# A minibinder for phage tail protein E

The target is phage tail protein E from Hyphomicrobiales: MSKPKSATVTLEFPIEEVDGTPLETPITQLTFRRMKAKDALTMEGIDGKTEAGFALYAALAGVEPAVIAELDTDDLTAITEKVAPLMGKSGEAMLRQAMAKAAAEAAKASGETSSSDSDGKPDAP

The starting binder has 65 residues: SDEKRLERGTAKAVKAHLEIVRPYYMRLLREILKALGKDVDSPKTKKLVERLSEIMIETVEEFMQ

In silico complex, binder last:
Amino acid sequence: MSKPKSATVTLEFPIEEVDGTPLETPITQLTFRRMKAKDALTMEGIDGKTEAGFALYAALAGVEPAVIAELDTDDLTAITEKVAPLMGKSGEAMLRQAMAKAAAEAAKASGETSSSDSDGKPDAP
Amino acid sequence: SDEKRLERGTAKAVKAHLEIVRPYYMRLLREILKALGKDVDSPKTKKLVERLSEIMIETVEEFMQ
Repeated sequence: MSKPKSATVTLEFPIEEVDGTPLETPITQLTFRRMKAKDALTMEGIDGKTEAGFALYAALAGVEPAVIAELDTDDLTAITEKVAPLMGKSGEAMLRQAMAKAAAEAAKASGETSSSDSDGKPDAP
Repeated sequence: SDEKRLERGTAKAVKAHLEIVRPYYMRLLREILKALGKDVDSPKTKKLVERLSEIMIETVEEFMQ
């Protein structure tokens, strides 16, 4: 079997209405697909930080952003854990590079945290 | 070009994701520093964790230019 092409998150707190309109059937789970090129192009055009996150998850789940806005924060957290591997090889590579850069800086700081390092300026007469 | 727009859009998605999960990856950075022998409870190490988390965001932002 090839890699999973999607992830399903069962909501601890089902969504019972959206924008004040009750749903005929509560939403009890969301299924997120892998990010496509069209999703990345849509993200490129979004200026707001909050709107970008909602737009991403809405696109992957095939719902309106208003549905994502109804999520309990605990469910939103669970979703973020499942979405990371769905951002494609390019997105995963960017995450890996960011962590590798931070780890390299951590190692550098651990070897250079003696008094002769970057904090040698605070006490300079 | 379309390739550059795609790269920026992907980076923006990754950044949006990192902003949502920032407390989680700051915990991971703390574990890395602990493995490197740092006192994770010290103020100096806490400031370092904050700086490292900023470096993660900045690294992704490089793809957005």

Every structure and effect described here is a prediction, with no input from binding experiments.

The site is largely helical. The binder's first helix runs past the target's Met35, Met43 and Leu56 on one side and Thr80, Met87, Met94 and Leu95 on the other. Its far end and the second helix meet an alanine-rich stretch of the target, from Gln97 to Thr113. Each design is made from the best design so far and compared with it.

Design 1. We begin with isoleucine in place of the binder's Thr10, a first-helix residue resting on the target's Met35, Ser90 and Met94. Predicted affinity is about the same, so we keep the starting design. Isoleucine has the same partners, and trading a hydroxyl for more hydrocarbon seems to add little by itself.

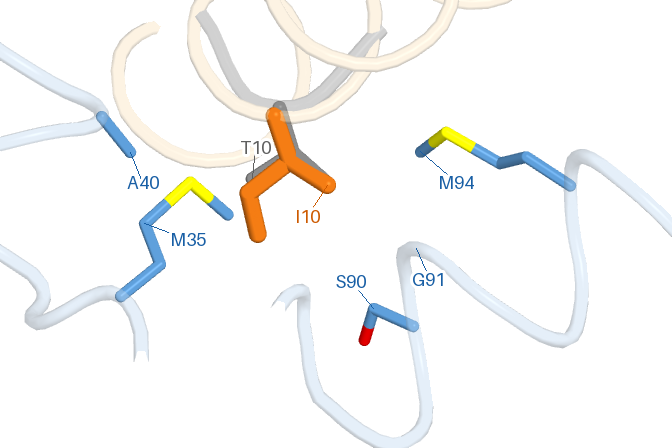
Isoleucine in place of Thr10, with the old side chain gray, the new one orange, and target residues including Met35, Ser90 and Met94 blue. Throughout, dashed lines are the polar contacts of just the one model drawn; only those that persist from model to model count as bonds in the text.

Design 2. Now we pair isoleucine in place of Thr10 with arginine in place of Lys12. The lysine lies against the target's Met43 and hydrogen-bonds to the backbone of Glu44 and Ile46. This binder is predicted to bind more tightly, and both edits go forward. Arg12 touches the target's Met43 and Glu44 and bonds to the backbone of Ile46, Asp47 and Gly48. Since isoleucine alone was neutral, the gain probably comes from arginine, whose broad tip suits a loop's exposed carbonyls.

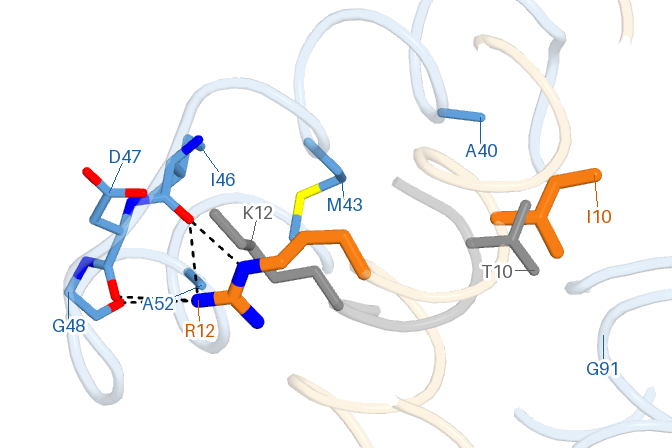
Arginine in place of Lys12 and isoleucine in place of Thr10, with target Met43, Ile46, Asp47 and Gly48.

Design 3. Next come valine in place of Ala11, which touches the target's Met94, and glutamine in place of Leu28, which grazes its Met99. The calculation disfavors the pair. Both new residues contact those methionines, but Arg12 trades its bonds to the target's Asp47 and Gly48 for one to Glu44. Valine's poor fit to helices or glutamine's polarity could be responsible.

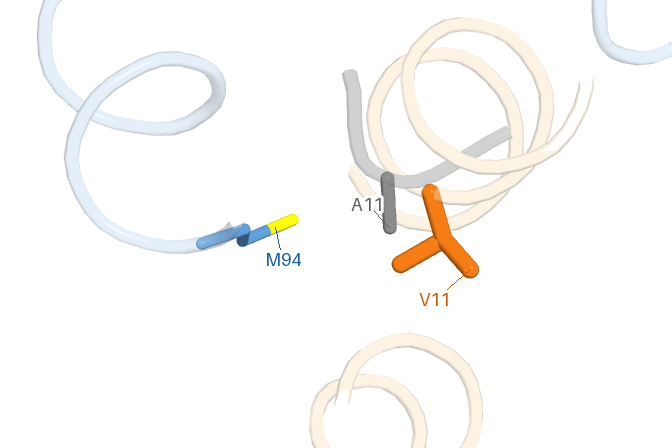
Valine in place of Ala11, beside target Met94.

Design 4. We put valine in place of Ile10, beside the target's Met35, Ser90 and Met94, and arginine in place of Ala16, which sits on its Ala52. Predicted affinity decreases sharply. Val10 keeps the same partners, while Arg16 leaves Ala52 for the target's Met43 and Gly48 backbone. Arg12 loses its bonds to Asp47 and Gly48, so the arginines may compete for that loop, though valine could share the blame.

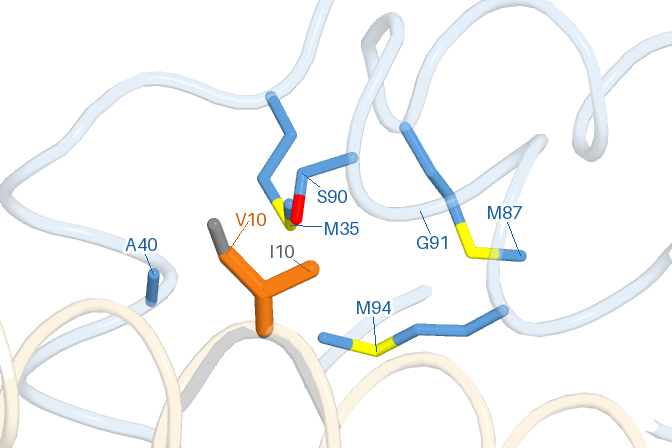
Valine in place of Ile10, with target Met35, Ser90 and Met94.

Design 5. Here we have glutamine in place of Glu7, which only brushes the target's Met94. The calculation is indifferent, and we leave the edit behind. Glutamine is just as peripheral, so the charge here seems unimportant. Farther along, the binder's Tyr24 gains a hydrogen bond to the target's Thr77, without evident benefit.

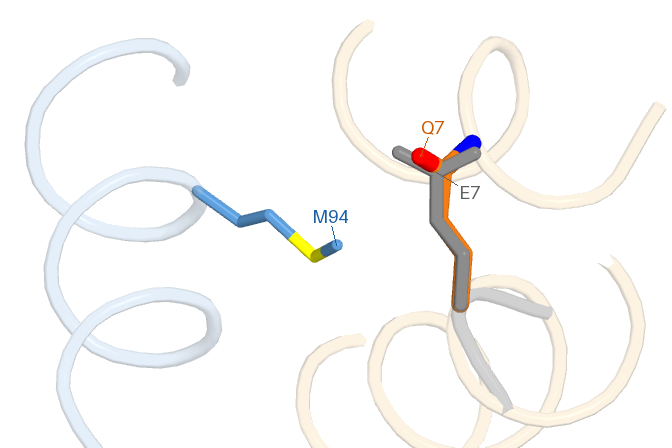
Glutamine in place of Glu7, near target Met94.

Design 6. In the second helix, we try histidine in place of Phe63, whose ring lies on the target's Met94 and Gln97. Predicted binding hardly changes, and phenylalanine stays. Histidine still touches Met94 and hydrogen-bonds to Gln97, perhaps making up for a smaller, less hydrophobic ring.

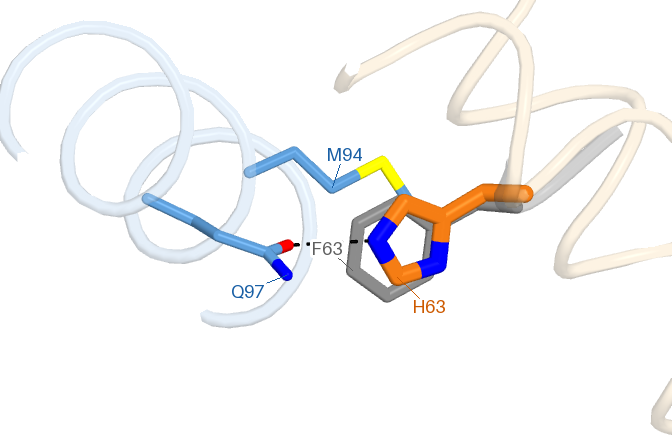
Histidine in place of Phe63, with target Met94 and Gln97.

Design 7. Back in the first helix, we put methionine in place of Ile10, among the target's Met35, Ser90 and Met94. The binder is predicted to bind more weakly. Methionine keeps those partners and reaches the target's Ala40, but Arg12 loses its bonds to Asp47 and Gly48. A longer chain may nudge the helix out of position where compact threonine and isoleucine both fit.

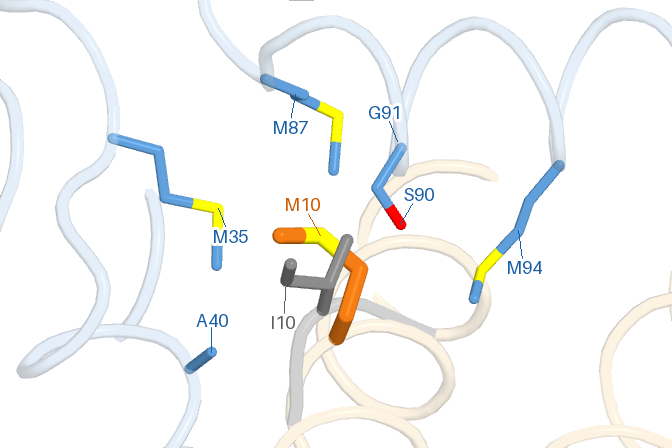
Methionine in place of Ile10, with target Met35, Ala40, Ser90 and Met94.

Design 8. We take asparagine in place of Leu33 and valine in place of Leu36. Both leucines cover the target's Ala106, and Leu36 also meets Ser110. Predicted affinity decreases. Neither replacement keeps a steady hold on the target, and Arg12 again loses its bonds to Asp47 and Gly48. An alanine offers only a methyl group, so the binder probably has to supply the nonpolar reach.

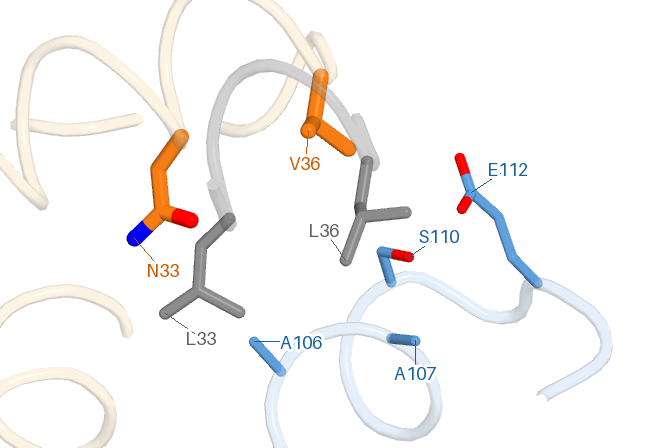
Valine in place of Leu36 and asparagine in place of Leu33, with target Ala106 and Ser110.

Design 9. The edits are proline in place of Val40, in the binder's loop, and tyrosine in place of Ser53, in its second helix. Neither original residue has lasting contact with the target. The calculation favors this design, and both edits go forward. The new residues also stay off the target, but binder Ile20, Val21 and Tyr25 gain contacts with target Phe54, Leu76 and Leu95, respectively. The local contacts do not explain this; either edit might steady the binder's fold.

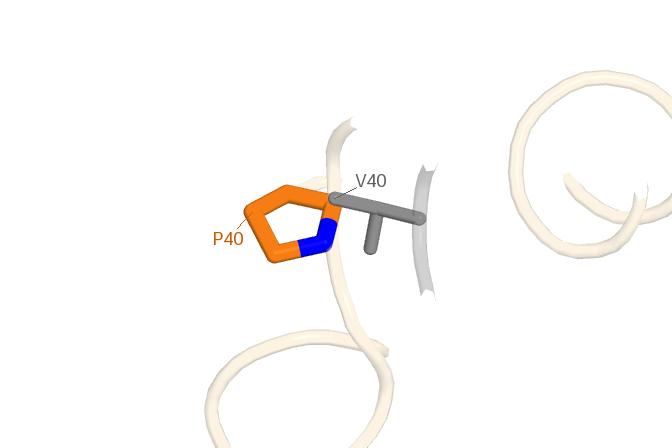
Proline in place of Val40, with no target residue near enough to show.

Design 10. Now we place aspartate in place of Ala13, which nestles among the target's Met35, Met43 and Leu56. This design is predicted to bind much more weakly. Asp13 loses Met43, the binder's Arg8 loses its salt bridge to the target's Glu44, and Arg12 lets go of the Ile46 and Asp47 backbone. Burying a charge among nonpolar side chains is the likely cost.

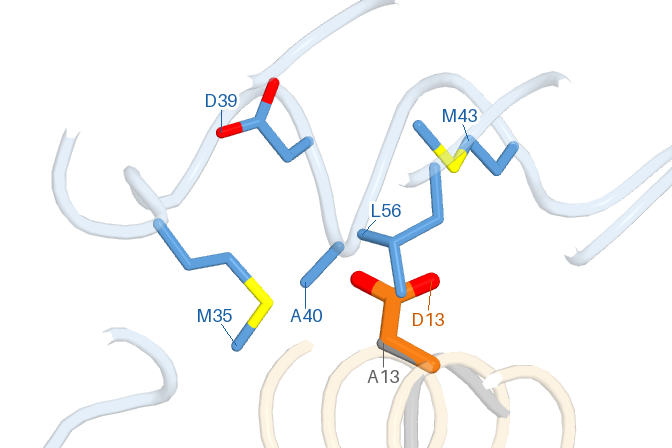
Aspartate in place of Ala13, with target Met35, Met43 and Leu56.

Design 11. We try methionine in place of Ala13, in that same hollow, and methionine in place of His17. The histidine hydrogen-bonds to the target's Tyr57 and lies against Thr80, Ala84 and Met87. The pair is strongly disfavored by the calculation. Met13 extends to the target's Asp39 and Ala40, while Met17 gains Leu95 but loses Met87 and the Tyr57 bond. Crowding at 13, the missing polar bond at 17, or both could account for it.

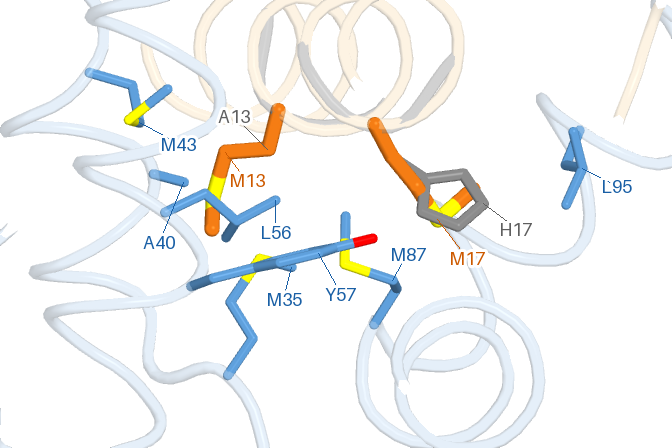
Methionine in place of both His17 and Ala13, with target Met35, Met43, Leu56, Tyr57 and Met87.

Design 12. Here we have glutamine in place of Arg12, which bonds to the target's Ile46–Gly48 backbone, and phenylalanine in place of Val21, which touches its Leu76 and Thr80. There is a large decrease in predicted affinity. Gln12 retains only the target's Met43. Phe21 keeps valine's partners, but binder Ala13, Ala16 and Glu19 all lose contacts. The shorter, neutral glutamine may fail to hold the loop, and the ring may wedge the helix away.

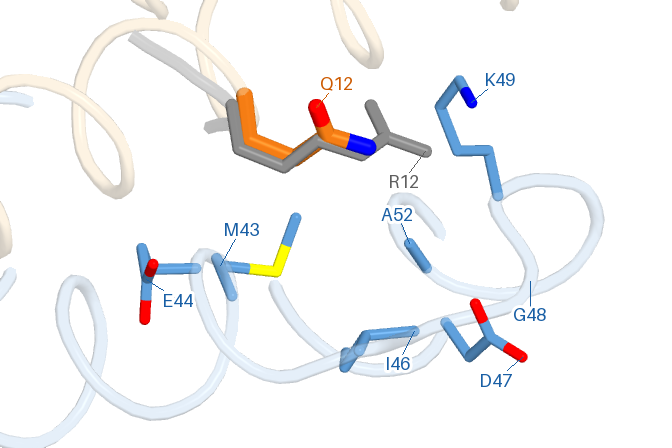
Glutamine in place of Arg12, with target Met43, Glu44 and Ile46 to Gly48.

Design 13. The single edit is glycine in place of Val21, facing the target's Leu76 and Thr80. Predicted affinity increases, and this becomes the best design so far. Glycine scarcely meets Thr80 and Arg12 loses its Asp47 bond, yet the binder's His17 now reaches the target's Val83. Removing the side chain may let the helix settle closer, outweighing glycine's usual cost to helix stability.

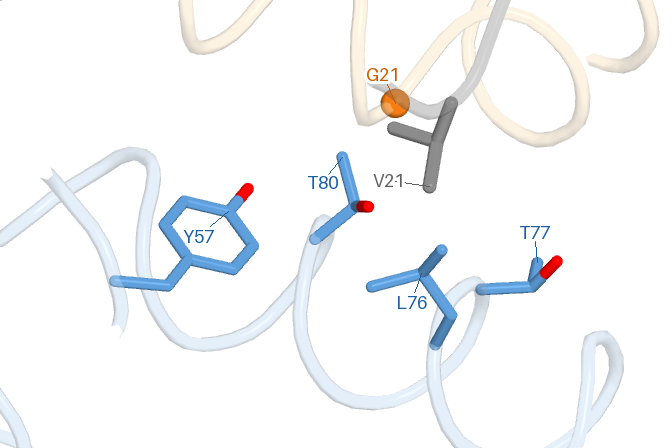
Glycine in place of Val21, with target Leu76 and Thr80.

Design 14. We combine alanine in place of Gly9, which skims the target's Ala40, Met43 and Glu44, with lysine in place of Arg12, now resting on Met43 and Glu44 without steady backbone bonds. The calculation finds little difference, so neither is kept. Ala9 touches the target's Ala40 and Leu41, Lys12 bonds to its Met43 and Ile46 backbone, and Arg8 loses its salt bridge. Arginine's earlier advantage may depend on context, or alanine may offset its loss.

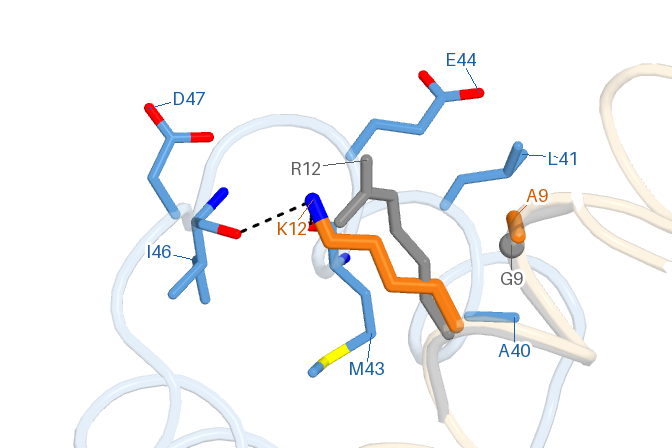
Lysine in place of Arg12 and alanine in place of Gly9, with target Ala40, Leu41, Met43 and Ile46.

Design 15. Next are arginine in place of Glu19, which lies against the target's Lys49, and isoleucine in place of Leu33, on its Ala106. Predicted affinity holds level, and we keep neither. Both new residues make only glancing contact. The binder's Arg12 and Lys15 form salt bridges with the target's Asp47, while Arg8 loses its own, so gains and losses may cancel.

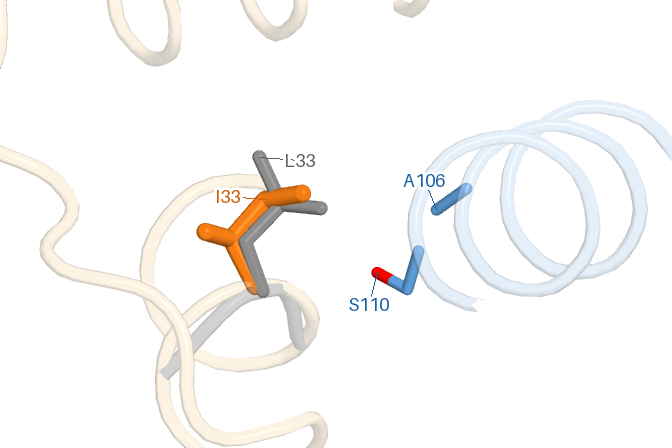
Isoleucine in place of Leu33, with target Ala106 and Ser110.

Design 16. We try proline in place of Glu7, at the fringe of the target's Met94, and threonine in place of Ala16, on its Ala52. The design is predicted to bind about as tightly, and is set aside. Pro7 remains peripheral, Thr16 adds contact with the target's Leu56, and Arg8's salt bridge is again lost. Position 16 apparently has room for a modest side chain, and proline may be tolerable this early in the helix.

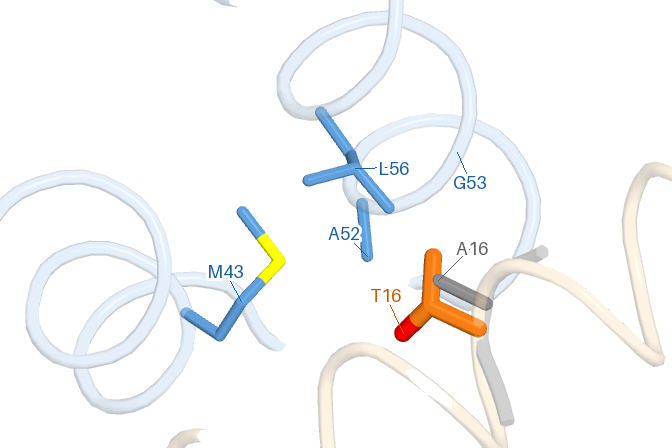
Threonine in place of Ala16, with target Ala52 and Leu56.

Design 17. We put asparagine in place of Arg8, the salt-bridge partner of the target's Glu44, and proline in place of Ile20, which contacts its Gly53, Phe54, Tyr57 and Leu76. The calculation disfavors this combination. Asn8 has no steady partner, and Pro20 loses Phe54. Other designs shed the salt bridge without a net penalty, which casts suspicion on a mid-helix proline, though neither edit is tested alone.

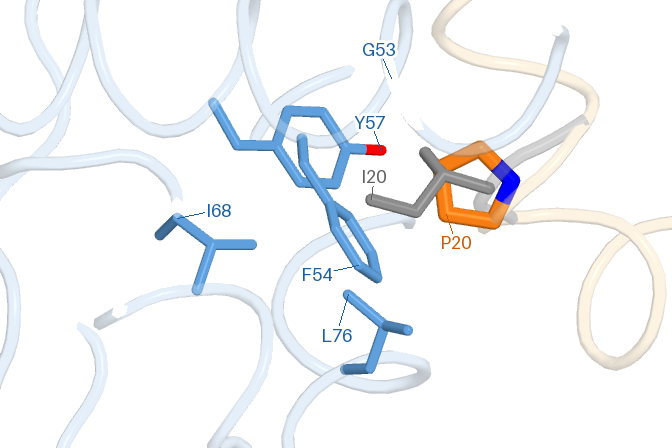
Proline in place of Ile20, with target Gly53, Phe54, Tyr57 and Leu76.

The best overall is design 13, carrying Ile10, Arg12, Gly21, Pro40 and Tyr53, and it is predicted to bind much more tightly than the starting binder: SDEKRLERGIARAVKAHLEIGRPYYMRLLREILKALGKDPDSPKTKKLVERLYEIMIETVEEFMQ

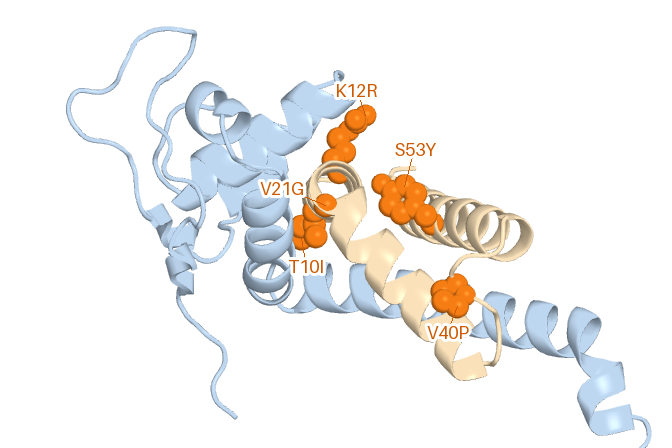
The whole final complex, with the target pale blue, the binder pale orange and the changed side chains as orange spheres.

So what does this target want? The predictions favor a closely seated first helix, with compact side chains at binder positions 10, 13 and 16, and glycine over valine at 21. Binder Val14, Leu18, Ile20 and Tyr25 supply nonpolar packing, while His17 combines packing with a hydrogen bond to the target's Tyr57. At binder position 12, they favor a long, positive side chain near the target's Met43 and the following loop, although arginine's backbone bonds there are not steady in the final model.

Along the target's alanine-rich helix, the modelled interface uses the binder's Leu33, Leu36, Leu52, Ile55 and Met56, with either phenylalanine or histidine at 63. Pro40 and Tyr53 are favored as a pair, away from the interface.

The predictions argue against aspartate at binder position 13 and methionine at 10. Less certainly, because these edits came in pairs, they disfavor bulk at 13, 16 or 21, losing His17, glutamine at 12, proline at 20, and shortening both leucines at 33 and 36. Here the calculation appears to favor a close fit over simply adding contacts.